Designing a minibinder against hemerythrin

This site on hemerythrin, an iron-containing oxygen carrier, mixes exposed nonpolar side chains with charged and polar ones. A binder has to cover the former while compensating the latter for any water they lose.

Target sequence: MVNYAVPEPYRWETSFMVFYERLDDEHKGLFQSLFSIGTNRDSKAALKKCQDLMVGHFNYEQGIMSRANYSGFKEHKEIHDGFIAHLSKLTTPVSDEEVFYCKNWLAQHIKNIDFAYRGKL

Starting binder, 71 residues in three helices: DDPVDLSAFSPEERRRFRRFIRRYNRAFREQLREAGERFSLRGFVLYLRGSARYDSELALFYRAYLRELRQ

Predicted structure:
């Protein structure tokens, strides 16, 4: 498993591109939502929005993978379900360690896991 | 993390410090605009602290910034 750099400042960069327009747009929104919880640790609204955006994005991405009969779909979904379960347990104020974990998780997930579906959906 | 006294920096390091903080403040304000959020000093400090975990030079500059804020 490769340990990719987490962008500094924390925002989507073209190195994260998966080359599916809506997926790339949704990834940008996920980076933004993690930025927001990281700088608004007491905001229940920011945390809720992050949780909702992740669920929505994972559902959309999984739908594309399913319709394409993507061979990695089952394993990929299991990874998504695990992160959703993690997010559902978070409370405000969100700790440094949780912010760090989530920011790193998203960066690693896109480059180590999502990149596998490029050109196959 | 303990603050770092700017007197330990060379003049060149101090210039890099100021440039770095300005660039991060600009980037933070741009992300706030995209998110429709207002600036807060606490938010900026948290932004720098989060980024400092990934960059040792930023970690040093973050500690220097904390000391500056307390003066």
């Amino acid at each position: 498993m490769v340990n990719y750099a987490v962008p500094e400042p924390y925002r989507w960069e073209t190195s994260f591109m998966v080359f599916y327009e809506r997926l790339d747009d949704e990834h940008k929104g996920l980076f933004q939502s993690l930025f927001s919880i990281g700088t608004n640790r007491d905001s229940k609204a920011a945390l809720k929005k992050c949780q909702d955006l992740m669920v929505g994005h994972f559902n959309y991405e999984q739908g594309i993978m399913s319709r394409a009969n993507y061979s990695g779909f089952k394993e990929h979904k299991e990874i998504h379900d695990g992160f959703i379960a993690h997010l559902s347990k978070l409370t405000t104020p969100v700790s440094d360690e949780e912010v760090f974990y989530c920011k790193n998780w998203l960066a690693q997930h896109i480059k180590n896991i999502d990149f596998a579906y490029r050109g196959k959906l | 993390d303990d603050p770092v006294d700017l007197s330990a920096f060379s003049p060149e390091e101090r210039r890099r410090f100021r440039r770095f903080i300005r660039r991060y403040n600009r980037a933070f304000r741009e992300q706030l605009r995209e998110a429709g959020e207002r600036f807060s000093l606490r938010g900026f400090v948290l932004y720098l602290r989060g980024s400092a975990r990934y960059d040792s030079e930023l970690a040093l500059f973050y500690r220097a910034y904390l000391r500056e804020l307390r003066q």

All structures and outcomes here are computed predictions, untested by experiment. Each trial alters the baseline, the best design so far.

Trial 1 puts valine in place of Gln31 and glutamine in place of Glu37. In helix 1, Gln31 hydrogen-bonds to the target's Tyr10 backbone and touches Arg11 and Phe35; the loop residue Glu37 bonds to target Ser36 and Asn40. The variant's engagement with the target likely fades sharply. No reliable pose emerges. Valine cannot replace the amide's hydrogen bond, but either change could be responsible.

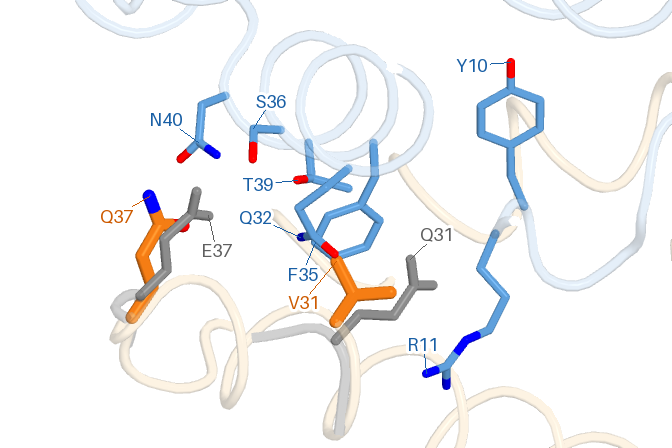
Valine for Gln31 and glutamine for Glu37, overlaid on the earlier pose near target Tyr10, Arg11 and Ser36, with old side chains gray, new ones orange and target residues blue. In every panel, a dashed line is a polar contact in that particular model; a bond that most other predictions lack is treated as absent in the text.

Trial 2 puts asparagine in place of Ala35, which rests against target Gln32, and methionine in place of Leu58, which has no steady contact from helix 3. Predicted engagement intensifies greatly, and this becomes the baseline. Asn35 hydrogen-bonds to the Gln32 backbone, binder Arg23 and Tyr24 gain bonds to target Glu8, and Met58 makes no steady contact. The new amide may anchor helix 1, though the changes are not separated.

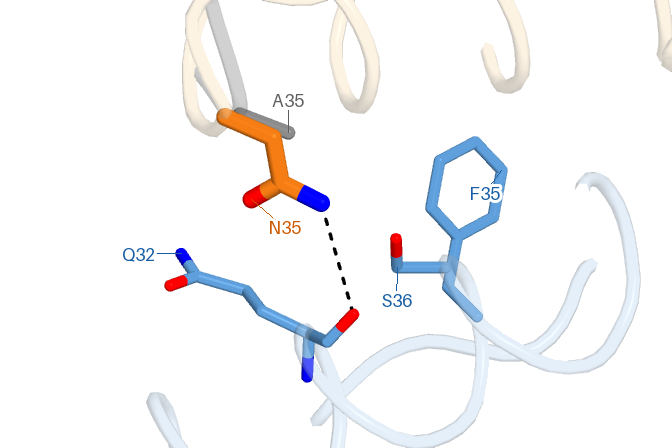
Asparagine for Ala35, near target Gln32, Phe35 and Ser36.

Trial 3 alters helix 2, with asparagine in place of Ser51, which grazes target Glu8, and methionine in place of Arg53, which pairs with target Glu97 and touches Phe100. What this does to predicted binding is weaken it greatly. Asn51 lies against Glu8 and Met53 against target Asp96. The lost salt bridge or crowding near Glu8 could explain it.

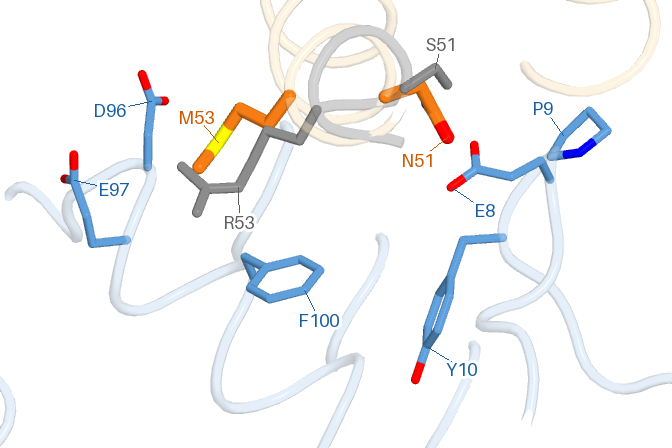
Asparagine for Ser51 and methionine for Arg53, near target Glu8, Asp96, Glu97 and Phe100.

Trial 4 puts leucine in place of Glu34, which forms a salt bridge with target Arg11 and a hydrogen bond with Gln32. The variant's engagement likely fades. Leucine only brushes Gln32, and binder Glu30 also loses its bridge to Arg11, suggesting that this arginine favors an acidic partner.

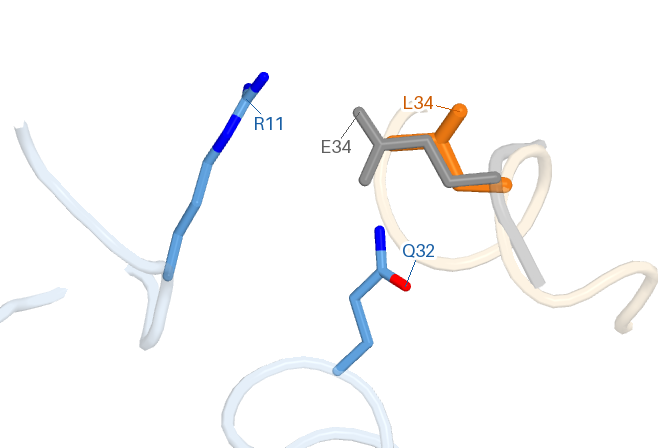
Leucine for Glu34, near target Arg11 and Gln32.

Trial 5 puts glycine in place of Tyr24, which covers target Glu8 and Pro9 and hydrogen-bonds to Glu8. Modelled engagement wanes steeply. Glycine makes no steady contact, and binder Arg23 and Leu32 lose contacts too. Removing the ring probably uncovers the target loop and may loosen helix 1.

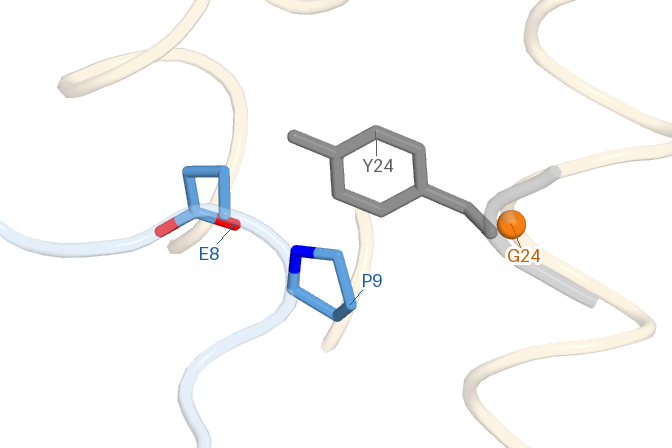
Glycine for Tyr24, near target Glu8 and Pro9.

Trial 6 puts phenylalanine in place of the same Tyr24, removing only its hydroxyl. What this does to predicted binding is strengthen it, giving a new baseline. The ring still covers Glu8 and Pro9. Binder Tyr47 now bonds to Glu8, Gln31 to target Arg11, and the Leu46 backbone to target Arg41, while Arg23 lets go. The ring appears to be what matters, and the hydroxyl may have competed with Tyr47.

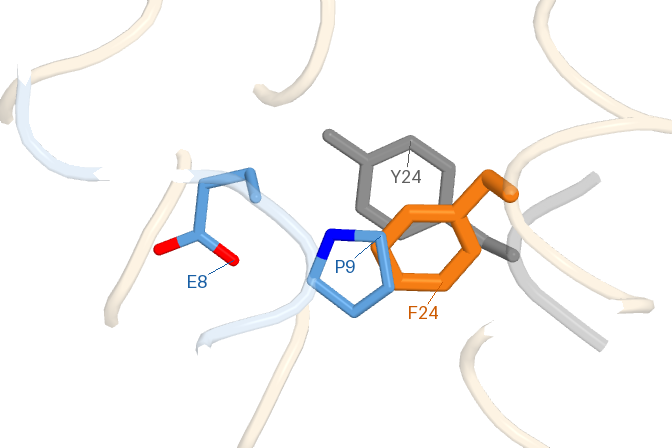
Phenylalanine for Tyr24, near target Glu8 and Pro9.

Trial 7 puts tyrosine back in place of Phe24, over target Glu8 and Pro9, and alanine in place of Asn35, which bonds to target Gln32. The variant's engagement likely fades sharply. Tyr24 bonds to Glu8 again, while Ala35 only skims the target. The drop exceeds the gain in trial 6, which suggests that Asn35 contributes.

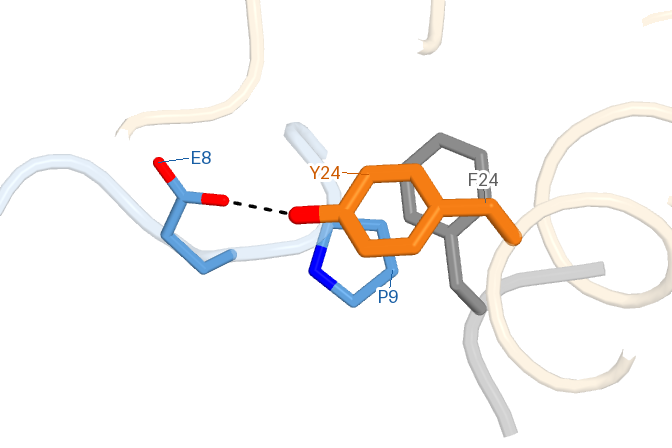
Tyrosine for Phe24, near target Glu8 and Pro9.

Trial 8 puts lysine in place of Ser51, which in this baseline hydrogen-bonds to target Glu8 and Lys103. Computed engagement wanes greatly. Lysine forms a salt bridge with Glu8, but the Lys103 bond disappears and binder Phe24 leaves target Pro9. A long cation probably fits poorly beside another lysine.

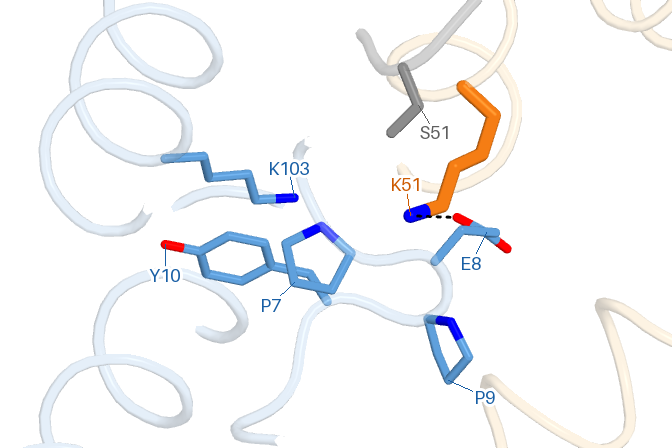
Lysine for Ser51, near target Glu8, Pro9 and Lys103.

Trial 9 puts glycine in place of Met58, which now rests against target Glu8. The predicted effect on binding is to weaken it greatly. That contact vanishes, as does the bond from binder Ser51 to target Lys103. Lost packing and a more flexible helix 3 are both plausible causes.

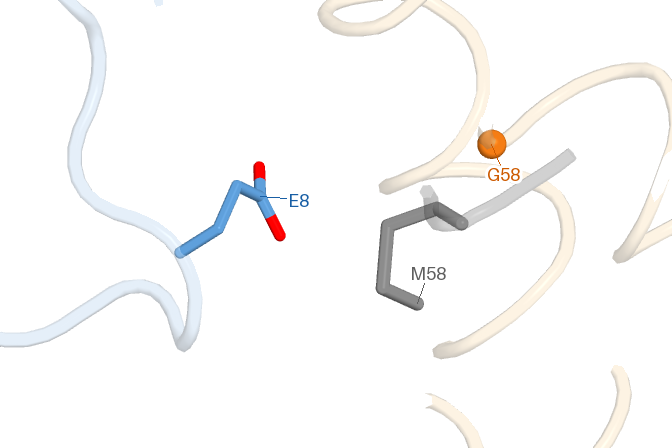
Glycine for Met58, near target Glu8.

Trial 10 again puts glycine in place of Met58, adding arginine in place of Glu68, a helix 3 residue without steady target contact. The variant's engagement likely fades sharply. Neither new residue holds the target, and binder Tyr47 loses its bond to target Glu8. Given trial 9, glycine alone could account for this.

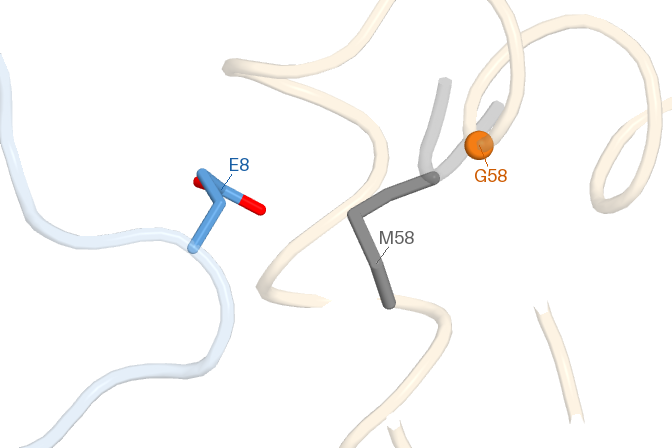
Glycine for Met58, beside target Glu8.

Trial 11 puts tyrosine in place of Gln31, which bonds to target Arg11 and touches Phe35. Predicted engagement wanes steeply. With no dependable pose, there are no contacts to explain why, though the ring may be too bulky here.

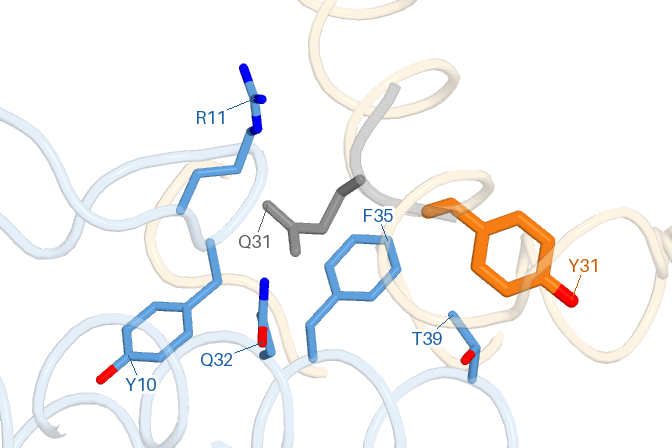
Tyrosine for Gln31, overlaid on the earlier pose near target Tyr10, Arg11 and Phe35.

Trial 12 puts leucine in place of Phe24, over target Glu8 and Pro9, and tryptophan in place of Phe28, against target Phe35 and Thr39. What the pair does to modelled binding is weaken it greatly. Leu24 keeps only Pro9. Trp28 retains its partners, but binder Leu32 loses Phe35 and Gln31 loses target Arg11. The larger ring may displace its neighbors, or leucine may cover too little.

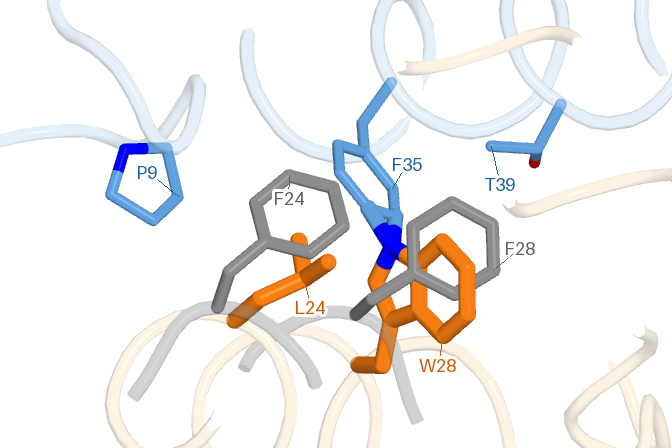
Leucine for Phe24 and tryptophan for Phe28 near target Pro9, Phe35 and Thr39, with the old binder overlaid on the new pose.

Trial 13 puts leucine in place of Glu30, which grazes target Arg11, and glutamate in place of Tyr47. From helix 2, that tyrosine bonds to target Glu8 and the Tyr10 backbone and lies across Phe35, Gly38 and Thr39. The variant's engagement likely fades sharply. No pose is trustworthy. Burying a carboxylate near Glu8 is the likelier cause, although it is not tested alone.

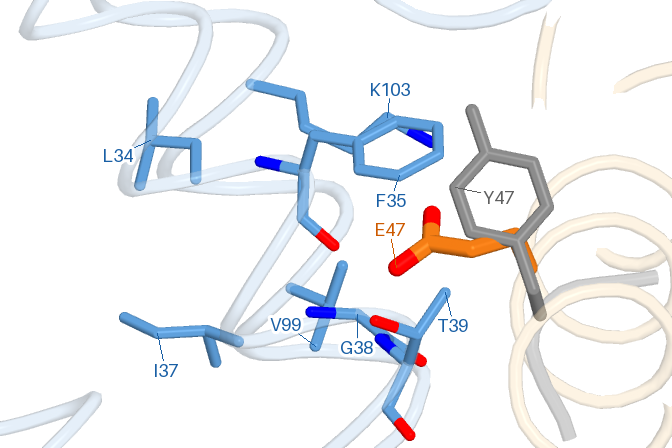
Glutamate for Tyr47, overlaid on the earlier pose near target Phe35, Gly38 and Thr39.

Trial 14 puts alanine in place of Asn35, the partner of target Gln32, and serine in place of Asp55, a loop residue brushing target Glu8. Computed engagement wanes greatly. Ala35 only skims target Ser36, and Ser55 has no steady contact. As in trial 7, the missing backbone bond is a suspect, but another change accompanies it.

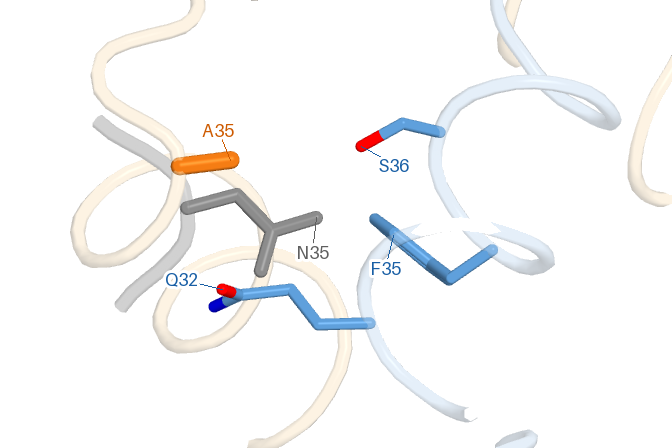
Alanine for Asn35, near target Gln32, Phe35 and Ser36.

Trial 15 puts isoleucine in place of Gln31, the partner of target Arg11, and tyrosine in place of Arg49, which pairs with target Asp96 but sits near the like-charged Arg41. What this does to predicted binding is weaken it greatly. Again no reliable pose emerges. Every variant lacking Gln31 shares that result, which points toward the glutamine.

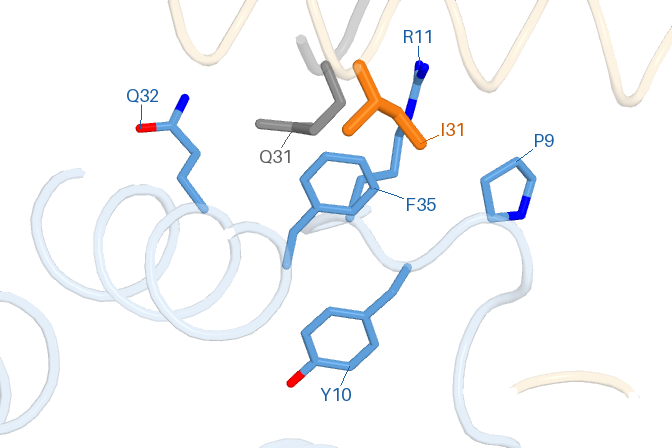
Isoleucine for Gln31, near target Tyr10, Arg11 and Phe35.

Trial 16 puts serine in place of Tyr54, which leans on target Phe100 from helix 2. The variant's engagement likely fades sharply. Serine makes no steady contact, the binder shifts, and its Arg42 loses a salt bridge to target Asp42. The aromatic contact probably helps set the binder's orientation.

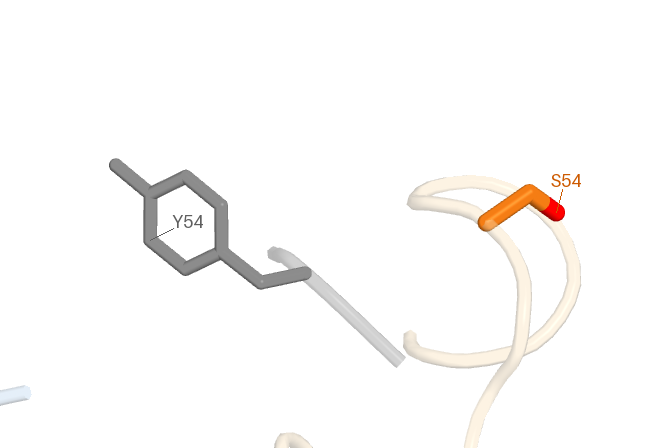
Serine for Tyr54, with the old binder overlaid on the new pose and no target residue close enough to draw.

Trial 17 puts tyrosine in place of Phe28, against target Phe35 and Thr39, and arginine in place of Glu37, which bonds to target Ser36. Predicted engagement wanes steeply. Tyr28 keeps the same partners, Arg37 bonds to target Asn40 instead, and binder Asn35 loses its bond to target Gln32. A buried hydroxyl or the reversed charge could be at fault.

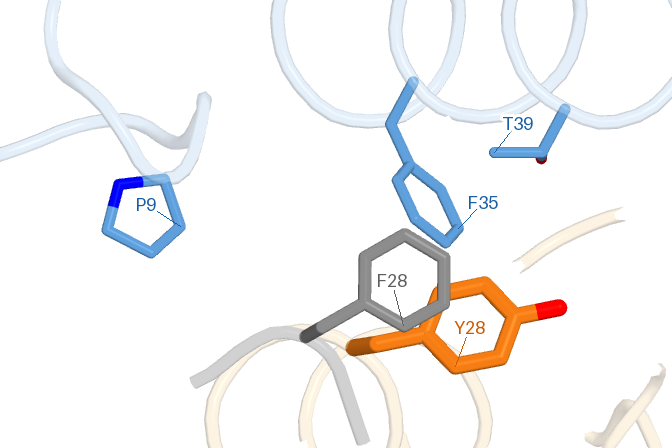
Tyrosine for Phe28, near target Pro9, Phe35 and Thr39.

The best design is that of trial 6, which carries Phe24, Asn35 and Met58. It is predicted to bind far better than the start, with a confidently modelled interface.

Final sequence: DDPVDLSAFSPEERRRFRRFIRRFNRAFREQLRENGERFSLRGFVLYLRGSARYDSEMALFYRAYLRELRQ

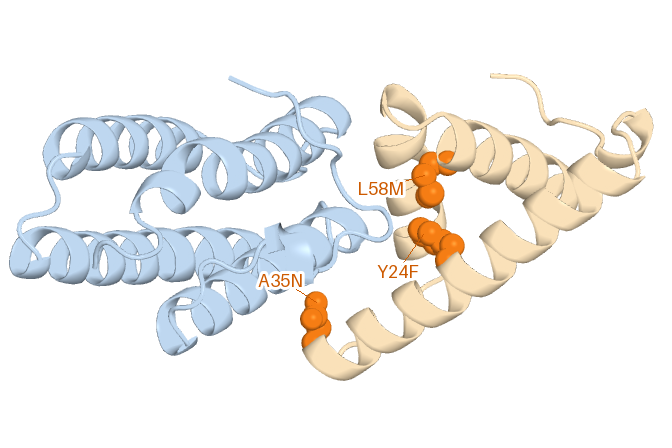
The final complex, with the target pale blue, the binder pale orange and side chains that differ from the start as orange spheres.

The predictions favor an aromatic core on the binder: Phe24 over target Pro9, Phe28 and Tyr47 against target Phe35 and Thr39, and Tyr54 on target Phe100. Position 24 does best with a ring lacking a hydroxyl, and methionine at 58 does much better than glycine.

Around that core they favor well-fitted polar groups: Gln31 and acidic Glu34 at target Arg11, probably Asn35 at the target's Gln32 backbone, and small Ser51 between target Glu8 and Lys103. They disfavor stripping away interface rings, replacing these polar groups with hydrophobic or bulky ones, and adding a salt bridge at the expense of the surrounding fit.